A phenylalanine sits on a helix of our target, a few steps from a pair of glutamines, with strands and loops filling out the site around it. The target is a DUF2845 domain-containing protein from Pseudomonas, and the binder is a nanobody. Every structure and outcome here comes from prediction, so treat them as plausible estimates that nobody has measured.

Here is the target: MTTSFTLRVLLGVGLLSLTCAAQASSLRCGSQLISVGDRAFEVQQKCGVPVSQDVIGSKETFNSTYRRSEEVRVEEWIYGPDHGMYQYLRFEGGRLVRIDSQRQR

And here is the starting nanobody, our first incumbent: QVQLQESGGGLVQAGGSLRLSCAASGSVSRILGIGWYRQAPGKQRELLASITNNGYALYADSVKDRFTISRDNAKNTVYLQINSLKPEDTAVYYCNSMGRLYSGSAKQYWGQGTQVTVSS

Modelled complex:
């Protein structure tokens, strides 16, 4: 009895272990395309209001125009799921810097 | 499920103001942001403003001096105050949100729209 339960538990754990994530430089929203570097306003214009939109922190960055460091807002936006896949969009200072496509985190 | 209902549109003279309302029904935990769009005849629908559940607002440059978005969580309602109206602001105004279905898929929800007409 105990050996049979142990084997079933081990097999079940093996089936749950992998979540794949992919980074992309662009994302299609219907007939429109957003890309890394786009402004946050442009992303919402093309993709609509995200399912989730949170400020997750801040980041120090160098502003070459004023030759000084600035603190910029970091946001995460979530779109989806679509067929089990979520799109996690990271914005730094109002610019899209990363697109991660993955199943729920 | 989410349902959105706009109100507050109408006919107004140039320089006037209107307060548009978008009432959302359904699970609040599945709606984190609501946006306002408009569409004039023959033009593409354009984003005007959006607001998150915690009150972060985003505005189009063309309207940020005249339009103000706000949220009343107790009434589950989002407002768009539109001031100093111009004939060019004549359009159907829509609210939009994305919500998660019980199947796990995301779906956009749009209101029916409310007409704003600005006479010169």
């Amino acid at each position: 009895m105990t050996t049979s339960f142990t084997l079933r538990v081990l097999l079940g754990v093996g089936l749950l272990s992998l979540t794949c994530a992919a980074q992309a430089s662009s994302l299609r929203c219907g007939s429109q395309l957003i890309s890394v570097g786009d402004r946050a306003f442009e992303v919402q214009q093309k993709c609509g209001v995200p399912v989730s939109q949170d400020v997750i922190g801040s980041k120090e960055t160098f502003n070459s125009t004023y030759r000084r460091s600035e603190e910029v807002r970091v946001e995460e936006w979530i779109y989806g799921p679509d067929h089990g896949m979520y799109q996690y969009l990271r914005f730094e200072g109002g610019r899209l810097v990363r697109i991660d496509s993955q199943r729920q985190r | 499920q989410v349902q959105l209902q706009e109100s507050g549109g109408g006919l107004v003279q140039a320089g006037g103001s209107l307060r548009l309302s978008c009432a959302a029904s359904g699970s609040v935990s599945r709606i984190l942001g609501i946006g306002w769009y408009r569409q004039a005849p023959g033009k593409q629908r354009e984003l005007l403003a959006s607001i998150t559940n915690n009150g972060y607002a985003l505005y189009a440059d063309s309207v940020k001096d005249r339009f103000t978005i706000s949220r009343d969580n107790a009434k589950n309602t989002v407002y768009l105050q539109i001031n100093s109206l111009k004939p060019e602001d004549t359009a159907v105004y829509y609210c939009n949100s994305m919500g998660r279905l019980y199947s796990g898929s995301a779906k956009q929800y749009w209101g029916q729209g409310t007409q704003v007409t600005v006479s010169s």

Numbering runs sequentially along each chain, with no antibody scheme. Every substitution is in the binder.

We begin with I34T+L58M. Ile34 in CDR1 grazes the target's Val49, and Leu58 in CDR2 rests against its Gln44. The variant's predicted binding far outperforms the incumbent's. Thr34 still only grazes Val49, while Met58 lies against the target's Phe41 and Trp77. Flexible methionine suits aromatic faces, a plausible reason, though we cannot separate the two substitutions. Both carry forward.

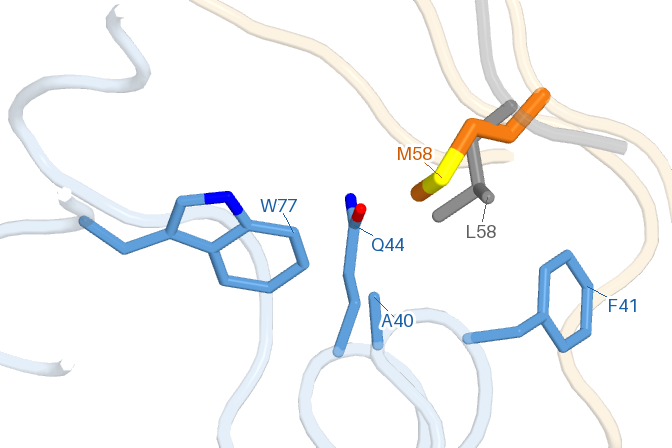
L58M near the target's Phe41, Gln44 and Trp77, with the old side chain gray, the new one orange and target residues blue. In every panel, a dashed line is a polar contact in that particular model; the text follows the consensus of the predictions, so the two can differ.

Next is G35S, at a CDR1 glycine that just reaches the target's Gln44. After it, the binder is predicted to hold on far more loosely. Ser35 brushes Gln44 and Val49, but the binder's Tyr37 loses its hydrogen bond to the Gln44 backbone. Even a small side chain may crowd this spot.

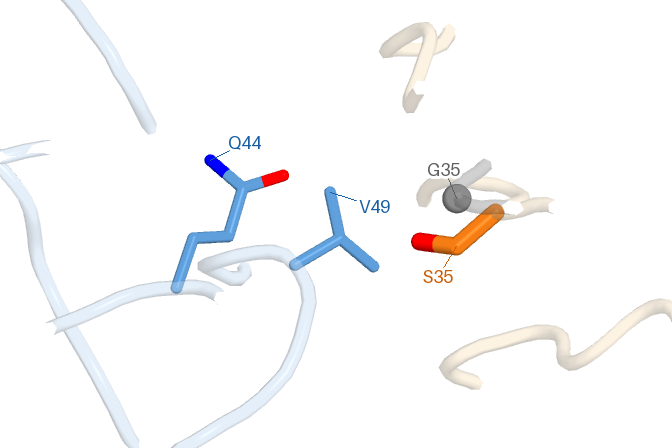
G35S beside the target's Gln44 and Val49.

S50R replaces a CDR2 serine that hydrogen-bonds to the target's Gln44. This form is expected to grip far less tightly. The model cannot place it with confidence, so we can only infer that arginine is too long for the serine's niche.

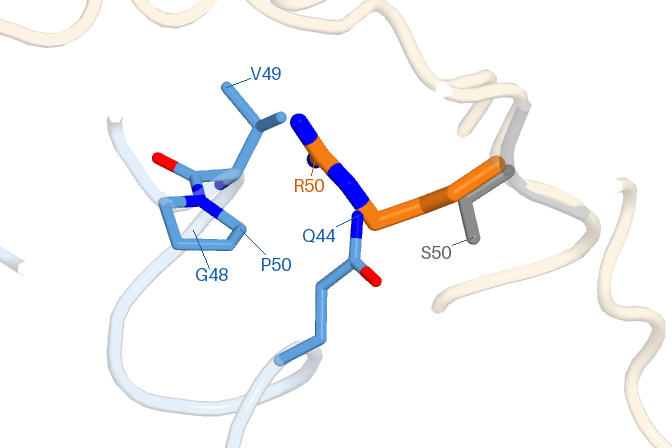
S50R laid onto the incumbent's pose, near the target's Gln44 and Val49.

Now we look at G33T, in CDR1, where glycine skims the target's Val49. The predicted call is reduced binding. Thr33 does pack against Val49, but the binder's Gln108 loses its hydrogen bond to the target's Cys47 backbone. The extra bulk may nudge the partners out of register.

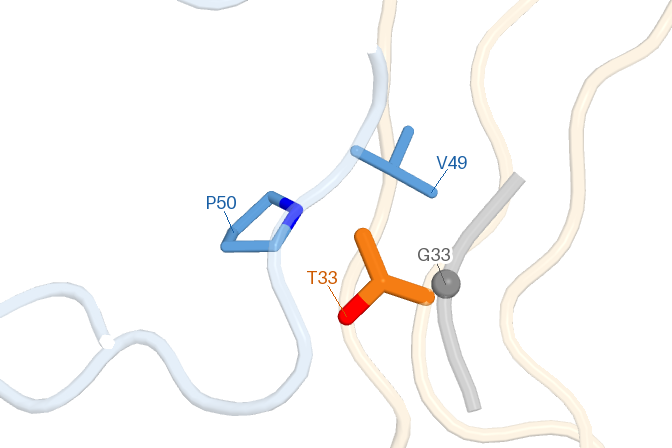
G33T with the target's Val49 and Pro50.

S105E changes a CDR3 serine with no lasting target contact. In the model, this variant outperforms the incumbent. Glu105 lies against the target's Asp82, despite their shared charge, and hydrogen-bonds to its His83 backbone. The binder's Lys107 gains a salt bridge to Asp82, and its Tyr56 a hydrogen bond to the target's Glu75. These bonds apparently outweigh the repulsion, and Glu105 stays.

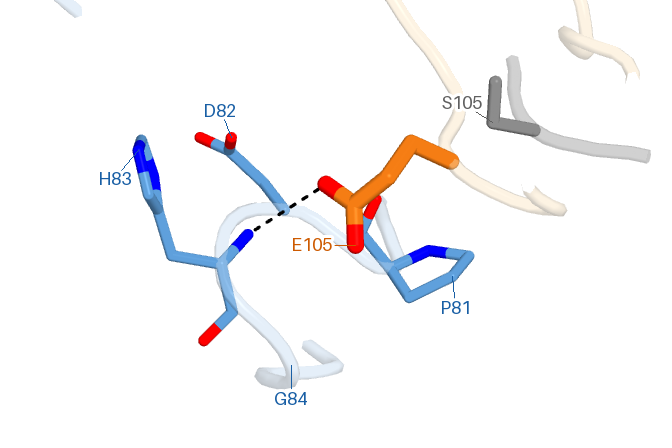
S105E by the target's Asp82 and His83, with the old binder laid onto the new pose.

Then comes L32A+E105P. Leu32 in CDR1 sits against the target's Val51, and Glu105 engages Asp82 and His83. After both, the modelled hold is far looser. Ala32 scarcely reaches Val51, Pro105 only grazes the target's Pro81, and the binder's Ala106 loses its backbone bond to Pro81. Two footholds seem to weaken together.

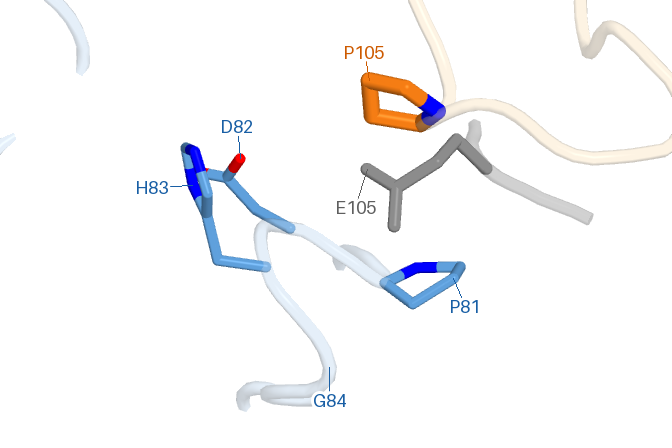
E105P near the target's loop from Pro81 to Gly84.

M58N+E105S takes methionine from the target's Phe41 and Trp77, and glutamate from its Asp82 loop. This form is predicted to grip less tightly. The pose shifts: Asn58 keeps Phe41 but not Trp77, and Ser105 finds no stable partner. Either loss could be responsible.

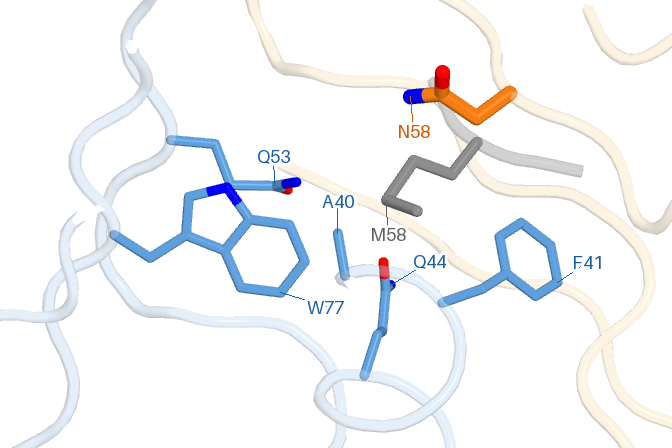
M58N with the target's Phe41 and Trp77.

Consider R100K+G104P, both in CDR3. Arg100 brushes the target's Val51 and Pro81, and Gly104 brushes Pro81. The prediction is greatly reduced binding. No reliable pose emerges. Proline may forbid a bend that glycine allows, but we cannot clear the lysine.

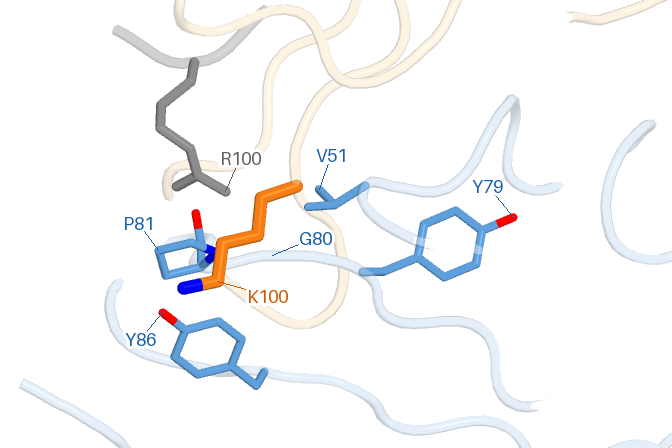
R100K laid onto the incumbent's pose, near the target's Val51 and Pro81.

G33A+G104I replaces two glycines, lightly touching the target's Val49 and Pro81 respectively. Computed binding falls far short of the incumbent's. Again the placement is uncertain. One or both positions may need glycine's smallness or flexibility.

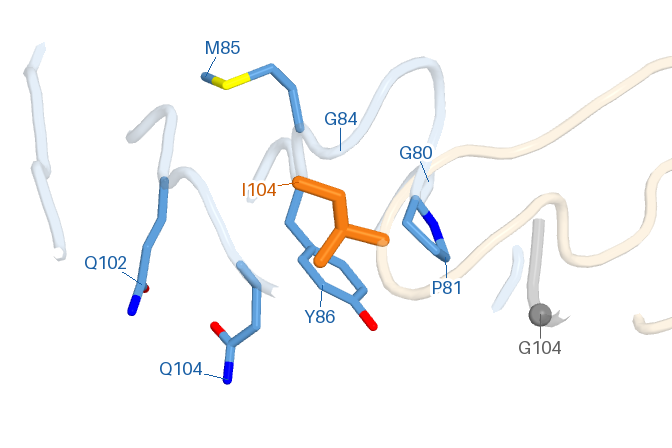
G104I laid onto the incumbent's pose, near the target's Pro81 and Gly84.

In L32F+K107N, the leucine starts against the target's Val51 and the CDR3 lysine pairs with its Asp82. Afterwards, the binder is expected to hold about as tightly as the incumbent. Phe32 keeps Val51, while Asn107 loses the salt bridge. Both may be neutral, or they may cancel. The incumbent stands.

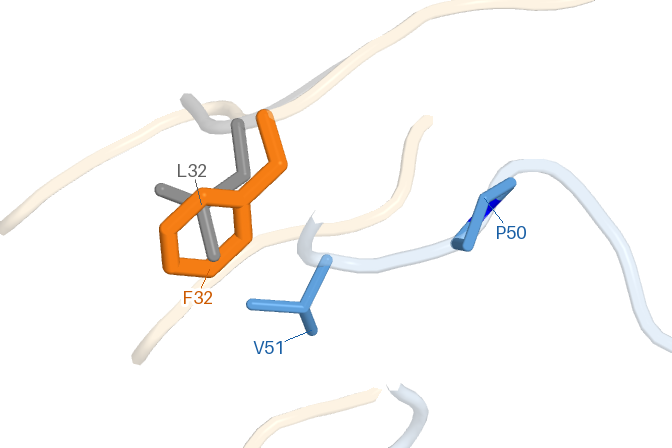
L32F with the target's Pro50 and Val51.

This round takes E105P alone, replacing the glutamate at the target's Asp82 and His83. Its modelled grip is less tight. Pro105 makes no lasting contact, and the binder's Leu32 and Tyr56 lose target contacts too, so the glutamate may steady the whole pose. The drop is smaller than with L32A alongside, suggesting that alanine carries its own cost.

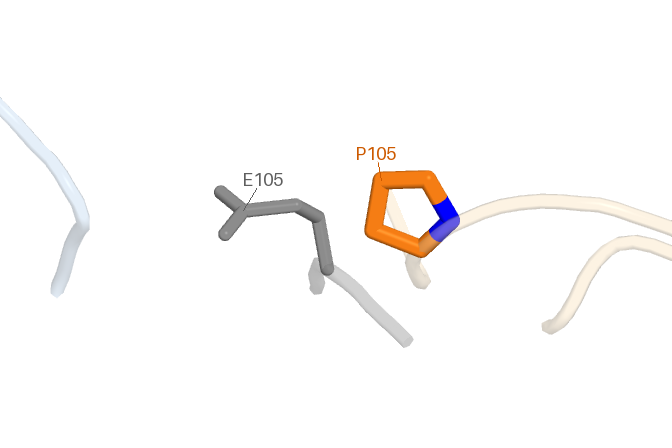
E105P with the old binder laid onto the new pose and no target residue near enough to draw.

We turn to L32Y, again at the leucine against the target's Val51. The predicted call is enhanced binding. Tyr32 keeps that contact, while the binder's Met98 leaves Val51 and Lys107 loses its salt bridge. The contacts do not explain the gain, though a broad ring may cover valine well. Tyr32 joins the incumbent.

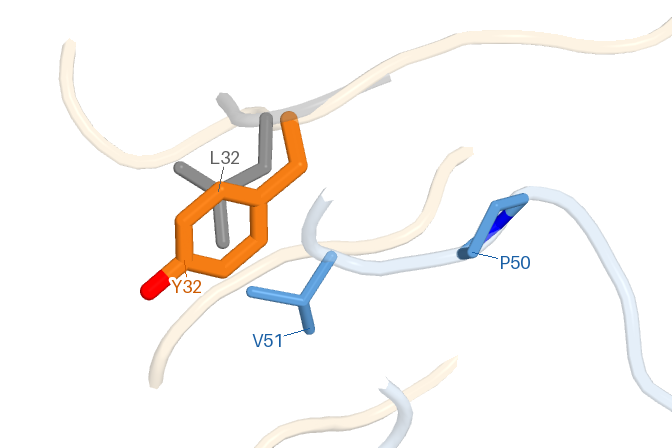
L32Y beside the target's Pro50 and Val51.

G33P returns to the glycine skimming the target's Val49. Its predicted binding badly underperforms the incumbent's. Pro33 brushes several target residues, but the binder's Tyr32, Tyr56 and Met58 come away from Val51, Gln53 and Trp77 respectively. A rigid ring probably distorts CDR1 and tilts the binder.

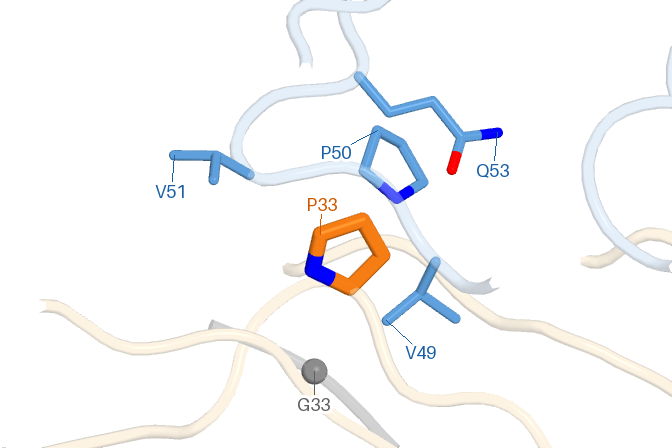
G33P near the target's Val49, Pro50, Val51 and Gln53.

G33D puts aspartate at that same glycine by the target's Val49. After it, the computed hold is far looser. There is no trustworthy pose. Charge beside valine is unfavorable, but since neutral replacements also suffer, limited room or backbone strain is the likelier common cause.

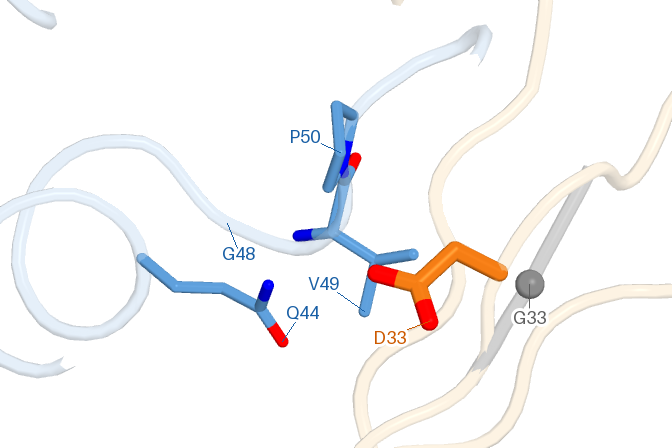
G33D laid onto the incumbent's pose, near the target's Val49 and Pro50.

A106W changes the CDR3 alanine that nestles against the target's Gly80 and bonds backbone to backbone with Pro81. This form is predicted to grip far less tightly. Trp106 gives up both contacts and lands on the target's Val51, which the binder's Tyr32 vacates. Presumably the ring is too large to let the backbones meet.

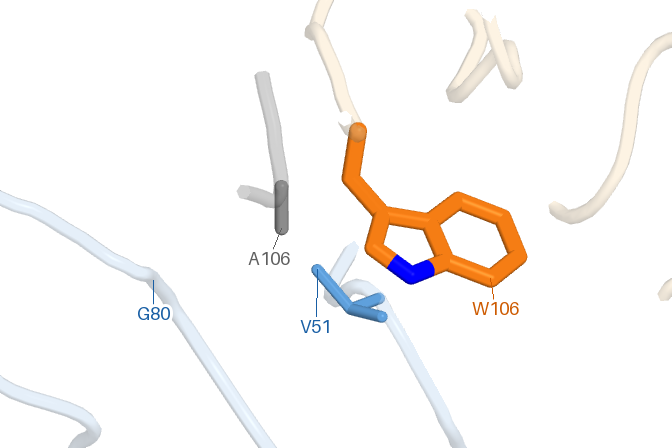
A106W near the target's Val51 and Gly80, with the old binder laid onto the new pose.

Now take N96T, at a CDR3 asparagine just touching the target's Gly48. The model calls for greatly reduced binding. Thr96 has no stable target contact, the binder's Met98 leaves the target's Val49 and Tyr79, and Gln108 loses its bond to Cys47. Asparagine may help position its CDR3 neighbors.

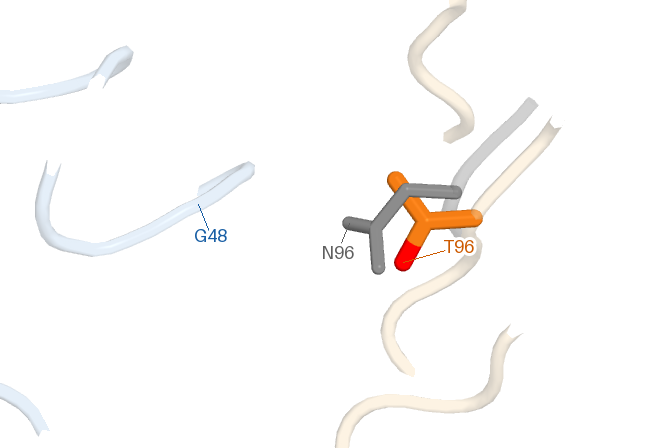
N96T beside the target's Gly48.

Our best design therefore carries L32Y+I34T+L58M+S105E. It is predicted to bind far better than the start, with a confidently modelled interface.

Its sequence is: QVQLQESGGGLVQAGGSLRLSCAASGSVSRIYGTGWYRQAPGKQRELLASITNNGYAMYADSVKDRFTISRDNAKNTVYLQINSLKPEDTAVYYCNSMGRLYSGEAKQYWGQGTQVTVSS

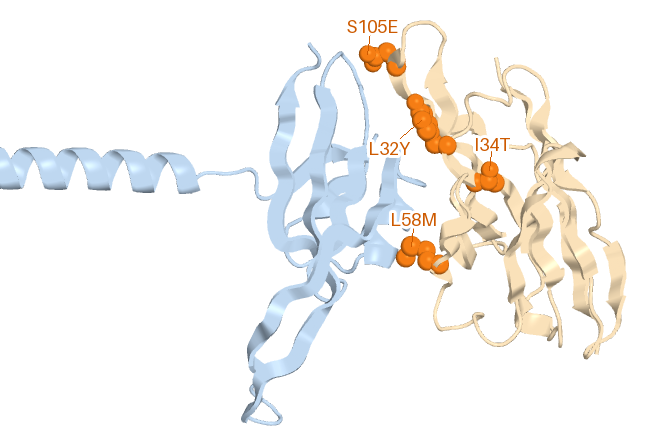
The final complex, with the target pale blue, the binder pale orange and side chains that differ from the start as orange spheres.

So what does this target want? Along its helix, the predictions favor nonpolar cover for Phe41 from the binder's Leu47, Ala60 and Met58, with the methionine also reaching the target's Trp77. The target's Gln44 takes hydrogen bonds from the binder's Tyr37 and small, polar Ser50. Further along, the favored binder sets Tyr32 on Val51, Met98 on Val49 and Tyr79, and Tyr56 on Gln53 and Glu75. It meets the target's backbone through Gln108 at Cys47, a small Ala106 at Pro81, and Glu105 at His83 and Gly84, while the Lys107 salt bridge looks dispensable.

The predictions also favor keeping the binder's Gly33, Gly35 and Asn96, and less certainly Arg100 and Gly104, though each makes only light contact. They argue against arginine at 50, tryptophan at 106, proline at 105 and probably alanine at 32.